Minibinder variants against Helicobacter polysaccharide deacetylase

Target, Helicobacter polysaccharide deacetylase: MFFGNIGEIDLENPSSYQKIFLTFDIDWASDEVLEYCIDIIEKANVKATWFVTHETPLLERLRANPNFELGIHPNFNPLLEGDFTYGKNYKEVLKHFLNIVPEAKSMRSHCLGISSRILQEAKNLGITHESNICIPAMAAGGGGYFEALY

Starting binder: MRMVIVNASGGIVSMHAENPDPSKTPAELAEEVKRELPFPVEVLEIVTNPDGSINVRMRRKKN

Computed backbone of the complex, before any changes:
Amino acid sequence: MFFGNIGEIDLENPSSYQKIFLTFDIDWASDEVLEYCIDIIEKANVKATWFVTHETPLLERLRANPNFELGIHPNFNPLLEGDFTYGKNYKEVLKHFLNIVPEAKSMRSHCLGISSRILQEAKNLGITHESNICIPAMAAGGGGYFEALY
Amino acid sequence: MRMVIVNASGGIVSMHAENPDPSKTPAELAEEVKRELPFPVEVLEIVTNPDGSINVRMRRKKN
């Protein structure tokens, strides 16, 4: 049994997804909390996907570990209340988070806010894997689900 | 066991298992994944979905 990263999943290759996918939503955690979590997972020496919310020096530590994938953790919920902290529309919100992690190919939205329009924009911006929904596009999912965007 | 996604966010850890091994109960699957995780957890709730997939809610414990 082995751990894998979300971005490795190829639905046409069963060995790519017959694994445990350990994932973390950073959720604006302090550097102290994030470092504590990184220490545990590095000691375990397993693959993990980290869904990033903000700039922190610890991103370079995560990038340096070949077991780790960085994804984005966009928060679209402020838009519902006219709060433009991350951008004035979902495209700008996606770009905000991708500016933090330009290498990201995987995403999971904060509080599971997602839609077919958001998924299409994410694909246009280079995201190929989305972890909110465990089946293609037709179902709302809880945390821990996976969907490949092509 | 086909695909297991674990989401660790704060003190709650959620697990989703797609195409679970039919020879195992949902409780046995949850326990198997719990033993593989690199941190201790307590199983809180197990739900079998209409499509046969399994969701498990867990609480992260101190080491």
């Amino acid at each position: 049994m082995f751990f894998g990263n979300i971005g490795e999943i190829d639905l046409e290759n069963p060995s790519s997804y017959q694994k445990i996918f350990l994932t973390f939503d950073i959720d604006w955690a302090s550097d102290e909390v994030l470092e504590y979590c990184i220490d545990i997972i590095e000691k375990a020496n397993v693959k993990a996907t980290w869904f990033v919310t903000h700039e922190t020096p610890l991103l370079e530590r995560l990038r340096a570990n070949p077991n780790f994938e960085l994804g984005i953790h966009p928060n679209f919920n402020p838009l519902l209340e006219g709060d433009f902290t991350y951008g004035k529309n979902y495209k700008e919100v996606l770009k905000h988070f991708l500016n933090i992690v330009p290498e990201a190919k995987s995403m999971r939205s904060h509080c599971l806010g997602i839609s077919s329009r958001i998924l299409q924009e994410a694909k246009n911006l280079g995201i190929t894997h989305e972890s909110n929904i465990c089946i293609p596009a037709m179902a709302a999912g809880g945390g821990g689900y996976f969907e490949a965007l092509y | 066991m086909r695909m297991v996604i674990v989401n660790a966010s704060g003190g709650i850890v959620s697990m989703h298992a797609e195409n679970p091994d039919p020879s195992k109960t949902p409780a046995e699957l949850a326990e198997e994944v719990k033993r593989e995780l690199p941190f201790p957890v307590e199983v809180l709730e197990i739900v079998t979905n209409p499509d046969g997939s399994i969701n498990v809610r867990m609480r992260r414990k101190k080491n």

All structures and binding effects described here are computational predictions, not measurements.

1. Ile5Phe + Phe39Ala is made on the starting binder, the first template. Ile5, in the binder's first strand, packs against target Phe21 and Tyr145, and loop residue Phe39 against target Leu22, Phe24 and Ile41. The mutant is predicted to bind far worse. No reliable pose emerges. Crowding at position 5, lost hydrophobic cover at 39, or both could be responsible.

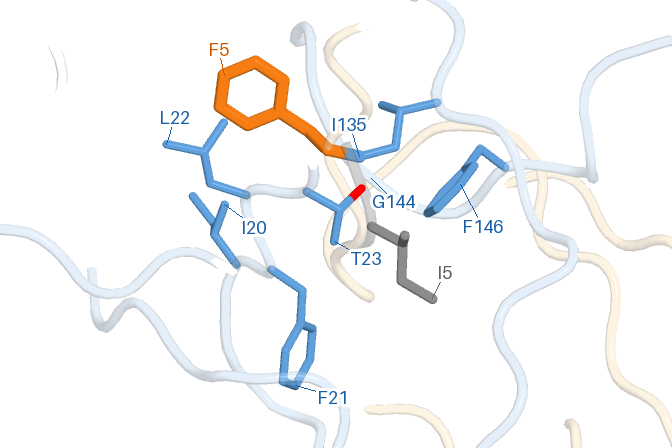
Ile5Phe near target Phe21, Thr23 and Phe146, with the old side chain gray, the new one orange and target residues blue. Here and below, any dashes link polar atoms that lie close in one sampled model; a bond that most other predictions lack is treated as absent in the text.

2. Val6Asp + Glu18Ala. Val6 pairs its backbone with target Phe21 and Thr23 and rests on target Leu22, while second-strand Glu18 only grazes target Cys134 and Ile135. Predicted binding is sharply reduced. The binder cannot be placed with confidence, plausibly because a carboxylate is costly to bury beside leucine.

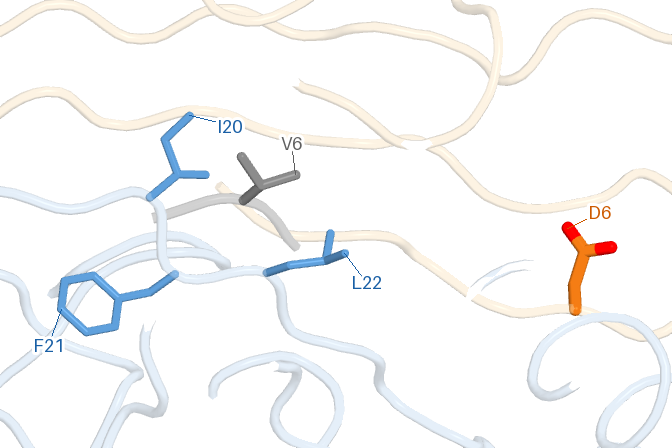
Val6Asp overlaid on the template's pose, beside target Ile20, Phe21 and Leu22.

3. Ile5Thr + Val6Ala changes the adjacent strand residues that lie against target Phe21, Tyr145 and Leu22. Predicted binding is essentially unchanged, and the template stays. The binder shifts: Thr5 hydrogen-bonds to target Thr23 and contacts Arg108 and Ile133, while Ala6 pairs with target Thr23 and Asp25 and touches Phe24. The new pairing may offset what is lost.

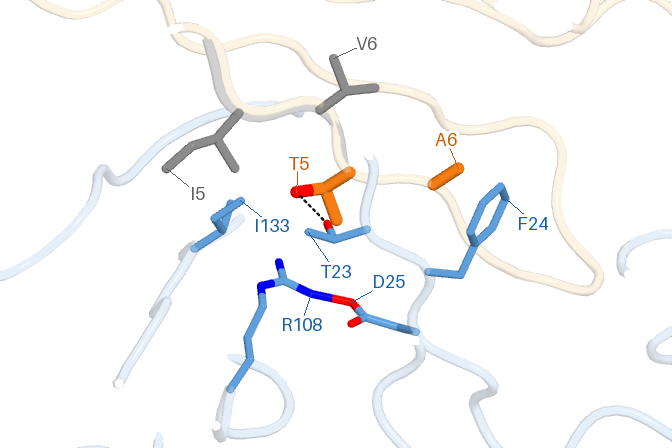
Ile5Thr + Val6Ala near target Thr23, Phe24 and Arg108, with the old binder overlaid on the new pose.

4. Val4Asn + Val6Ala. Val4 pairs with the backbone of target Lys19 and Phe21 and packs against Ile20, while Val6 covers target Leu22. This is expected to be a much weaker binder, and it finds no dependable pose. Since Ala6 is tolerated in mutant 3, suspicion falls on polar Asn4, although Thr5 may have compensated there.

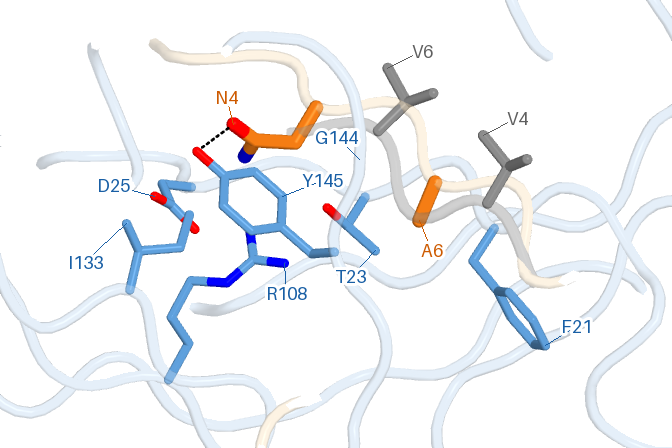
Val4Asn + Val6Ala with target Phe21, Thr23, Asp25 and Tyr145.

5. Phe39Asn + Asn63His. Phe39 covers target Leu22, Phe24 and Ile41, and C-terminal Asn63 brushes target Tyr36 and Ile40. The pair is predicted to impair binding severely. The pose is unresolved. As in mutant 1, a hydrophobic patch loses its aromatic partner, which is the likeliest cause.

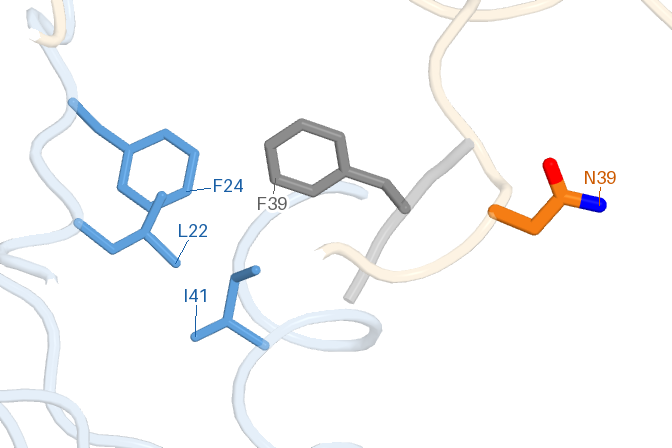
Phe39Asn overlaid on the template's pose, facing target Leu22, Phe24 and Ile41.

6. Ser9Ala + Glu18Arg. Ser9, at the end of the first strand, hydrogen-bonds to target Asp27, and Glu18 lies at the margin near target Cys134. The mutant is predicted to bind much worse. No convincing complex forms. Alanine lacks the hydroxyl that suits an aspartate partner, but the charge reversal could also contribute.

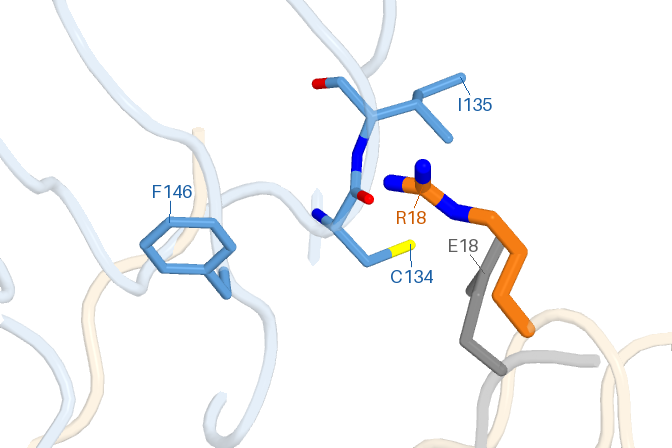
Glu18Arg overlaid on the template's pose, near target Cys134, Ile135 and Phe146.

7. Val6Gln + Arg60Leu. Val6 sits on target Leu22, and fourth-strand Arg60 skims the target helix at Tyr36, Cys37 and Ile40. Predicted binding is greatly reduced. In a shifted pose, Gln6 hydrogen-bonds to the backbone of target Cys134, and Leu60 contacts target Tyr36 and Cys37. Binder Val4 loses its pairing with target Lys19, suggesting that the new contacts come at the expense of the shared strand.

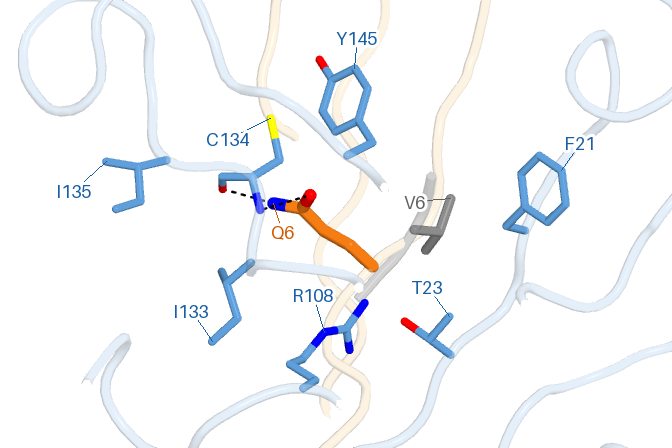
Val6Gln with target Phe21, Thr23 and Cys134.

8. Arg2Lys + Val6Met. Arg2, near the N-terminus, pairs with target Gln18, and Val6 with target Phe21 and Thr23. A weaker binder is expected. The strand slides, pairing Lys2 with target Lys19 and Phe21, and Met6 with target Thr23 and Asp25. Hydrogen bonds to target Arg108 and Asp27 disappear, which may explain the decline.

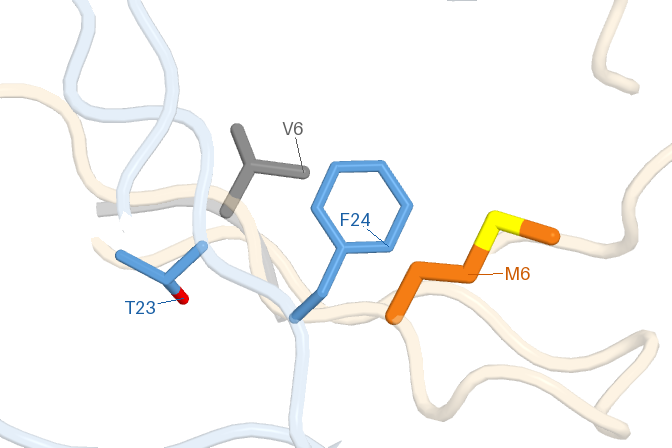
Val6Met beside target Thr23 and Phe24, with the old binder overlaid on the new pose.

9. Val4Ile + Ile12Leu. Val4 packs against target Ile20, while second-strand Ile12 has no persistent target contact. The pair is predicted to improve binding and becomes the template. Ile4 keeps the same partners, and Leu12 stays off the interface. Isoleucine retains the β-branching that favors a strand and may cover Ile20 more fully, though neither substitution is tested alone.

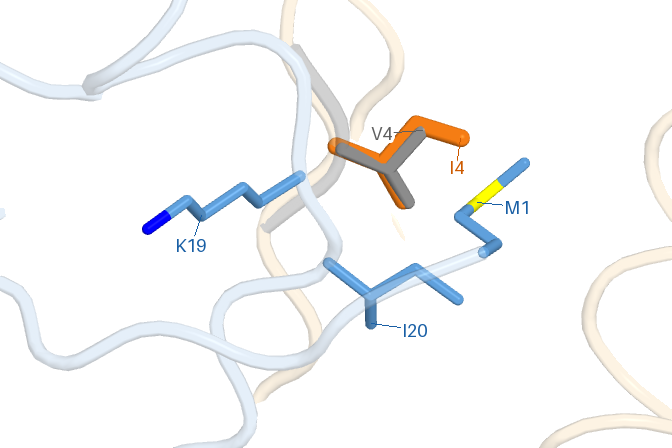
Val4Ile beside target Met1, Lys19 and Ile20.

10. Ala8Val + Asn19Gly. In this template Ala8 pairs with target Thr23 and Asp25 and touches Phe24, while loop residue Asn19 makes no lasting contact. Predicted binding is improved, so both substitutions are carried forward. Val8 keeps those partners and Gly19 has none. Binder Met1 gains target Gln18 and binder Asn55 gains target Pro136, while binder Phe39 leaves target Phe24. Valine may fill the space at Phe24 better, or glycine may relax the loop.

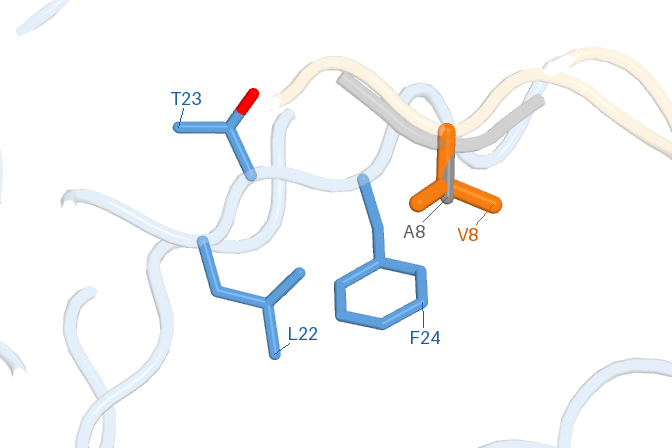
Ala8Val beside target Leu22, Thr23 and Phe24.

11. Asn7Ser + Asn55Gln. First-strand Asn7 packs against and hydrogen-bonds to target Arg108, and fourth-strand Asn55 touches target Pro136. Predicted binding stays about level, and neither substitution is kept. Ser7 preserves the hydrogen bond, while Gln55 trades Pro136 for packing and a hydrogen bond with target Tyr145. These polar replacements appear to make an even exchange.

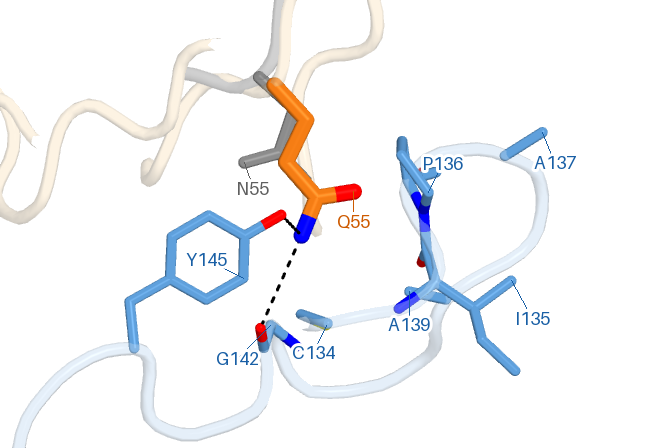
Asn55Gln near target Pro136 and Tyr145.

12. Ile4Val + Val8Leu. Ile4 now packs against target Met1 and Ile20, and Val8 against target Phe24. The mutant is predicted to bind worse. Backbone pairing survives, but Val4 misses target Met1, and contacts with target Tyr145 and Pro136 are lost elsewhere. Leu8 still touches Phe24, so the cost may lie in its shape or in the smaller residue at position 4.

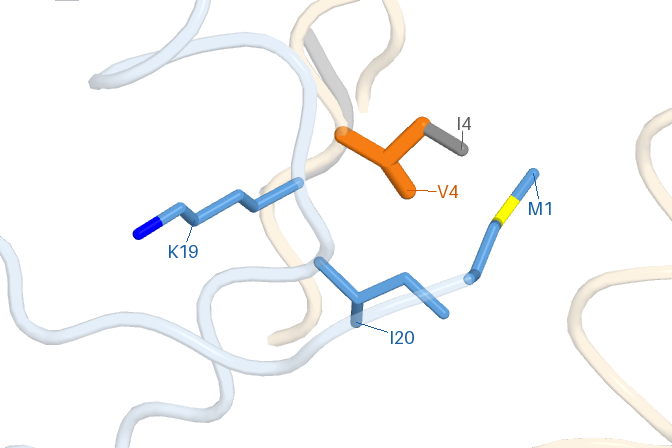
Ile4Val beside target Met1, Lys19 and Ile20.

13. Met3Tyr + Leu37Tyr. First-strand Met3 lies against target Tyr17 and Phe21, and loop residue Leu37 just reaches target Leu22. The substitutions are predicted to impair binding strongly. Tyr3 keeps only Phe21 and Tyr37 packs against Leu22, while binder contacts with target Met1, Gln18 and Tyr145 drop away. The rigid rings may fit less readily than the aliphatic chains they replace.

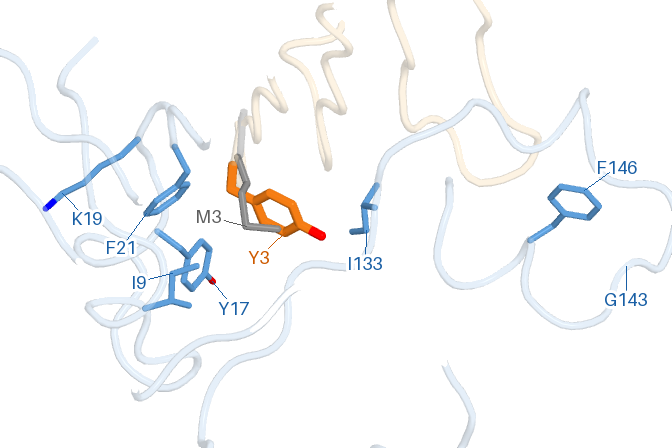
Met3Tyr among target Ile9, Tyr17, Phe21 and Phe146.

14. Val33Glu + Arg60Asp. Val33, in the binder's helix, lightly touches target Ile20, and Arg60 is at the edge of target Tyr36, Cys37 and Ile40. A far weaker binder is expected. The pose moves, Glu33 remains near Ile20, and Asp60 has no stable partner. Such slight contacts explain little, though the added negative charge might disturb the binder's own fold.

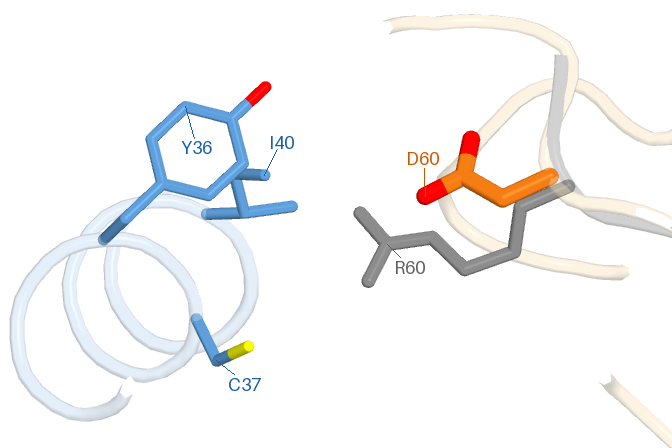
Arg60Asp near target Tyr36, Cys37 and Ile40.

15. Met1Tyr + Asp51Val. Binder Met1 packs against target Met1, Gln18 and Lys19 and hydrogen-bonds to Gln18 through its backbone, while loop residue Asp51 touches target Ala140. Predicted binding is reduced. Neither new residue holds a steady contact, so the loss probably reflects two peripheral footholds given up.

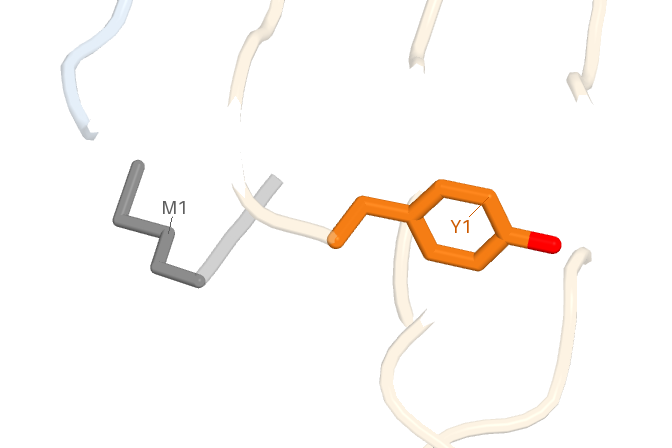
Met1Tyr with the old binder overlaid on the new pose and no target residue close enough to draw.

16. Met3Phe + Glu32Arg. Met3 contacts target Tyr17 and Phe21, and helix residue Glu32 contacts target Met1. This pair is predicted to impair binding. Arg32 keeps its partner, but Phe3 leaves Phe21 and packs against target Ile9, Tyr17 and Cys134. Binder Ile4 also loses its backbone bond to target Lys19, again suggesting that a ring at position 3 fits awkwardly.

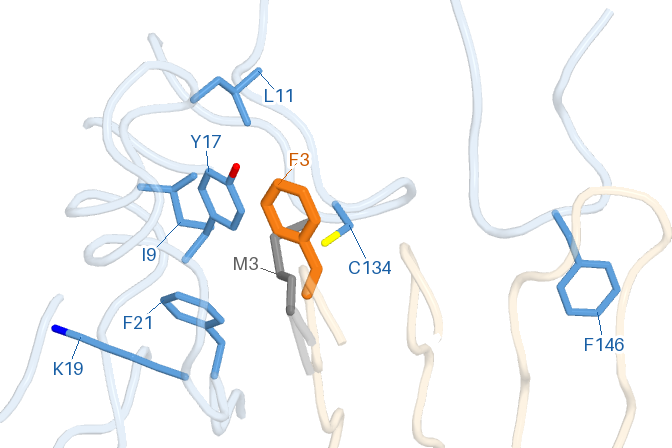
Met3Phe among target Ile9, Tyr17, Phe21 and Cys134.

17. Ile5Leu + Pro38Arg. Ile5 packs against target Ile6, Phe21 and Tyr145, and loop residue Pro38 against target Leu22 and Ala44. The mutant is predicted to bind far worse. Leu5 retains only Phe21 and Arg38 only Ala44. New hydrogen bonds from binder Asn7 to target Thr23 and Asp25 apparently cannot replace the lost hydrophobic packing.

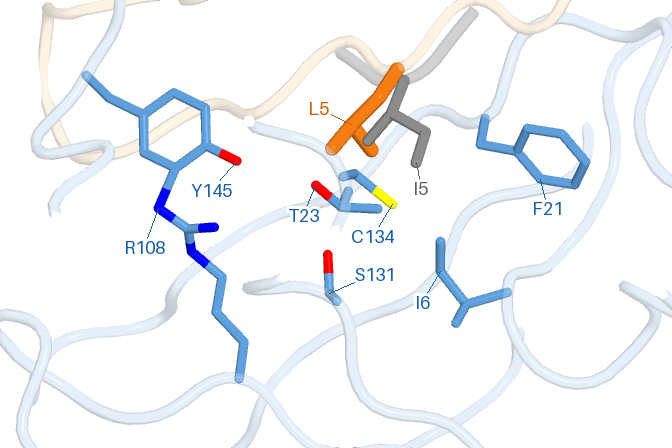
Ile5Leu near target Ile6, Phe21 and Tyr145.

18. Glu18Arg + Pro50Ala. Neither Glu18 nor loop residue Pro50 has a regular target partner in this template. Predicted binding is about the same, and the template is retained. Arg18 only grazes target Tyr145 and Phe146, and Ala50 stays clear. Tolerance of Arg18 here points to Ser9Ala as the problem in mutant 6, although the templates differ.

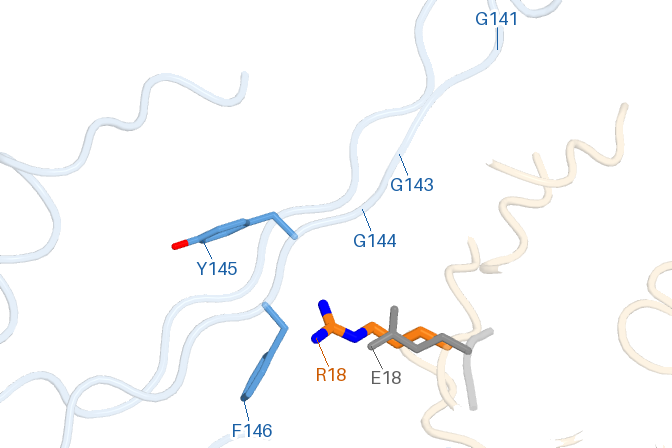
Glu18Arg near target Gly144, Tyr145 and Phe146.

19. Ile4Ser + Ile5Met. Ile4 covers target Met1 and Ile20, and Ile5 covers target Ile6, Phe21 and Tyr145. Predicted binding falls steeply. In a displaced pose, Ser4 keeps its backbone bonds and Ile20 but loses Met1, while Met5 packs only against target Phe146. Removing two β-branched hydrophobic residues probably weakens both the strand and its packing.

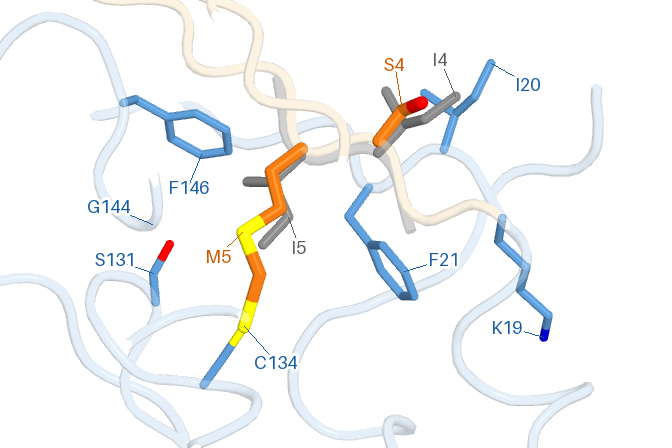
Ile4Ser + Ile5Met near target Lys19, Ile20, Phe21 and Phe146.

The best design is mutant 10, which carries Val4Ile + Ala8Val + Ile12Leu + Asn19Gly. It has a confidently modelled interface and is predicted to bind far better than the starting binder.

Final binder: MRMIIVNVSGGLVSMHAEGPDPSKTPAELAEEVKRELPFPVEVLEIVTNPDGSINVRMRRKKN

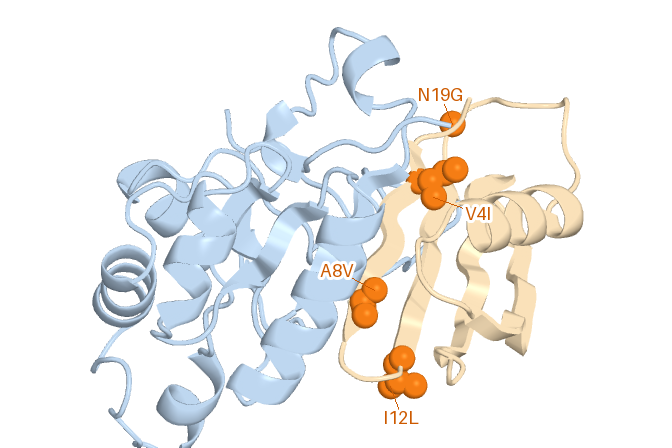
The final complex, with the target pale blue, the binder pale orange and the side chains that differ from the start as orange spheres.

The predictions favor a binder whose first strand pairs with the target backbone from Lys19 to Asp25 and carries compact, β-branched hydrophobic side chains. The preferred binder residues are Ile4 against target Met1 and Ile20, Ile5 against Ile6, Phe21 and Tyr145, Val6 against Leu22, and Val8 against Phe24. Flexible binder Met3 suits target Tyr17 and Phe21, and binder Pro38 and Phe39 cover the patch formed by target Leu22, Ile41 and Ala44. Small polar residues suit the strand's far end, with binder Asn7 or Ser7 facing target Arg108 and binder Ser9 facing target Asp27.

The predictions disfavor polar residues at binder position 4, rings at 3, long or charged side chains at 6, and loss of Phe39 or the Ser9 hydroxyl. Replacing Ile5 is tolerated only with β-branched threonine, alongside Ala6 in a shifted pose, and both replacements of Arg60 occur in much poorer mutants. Because every mutant carries two substitutions, these preferences for individual positions remain inferences.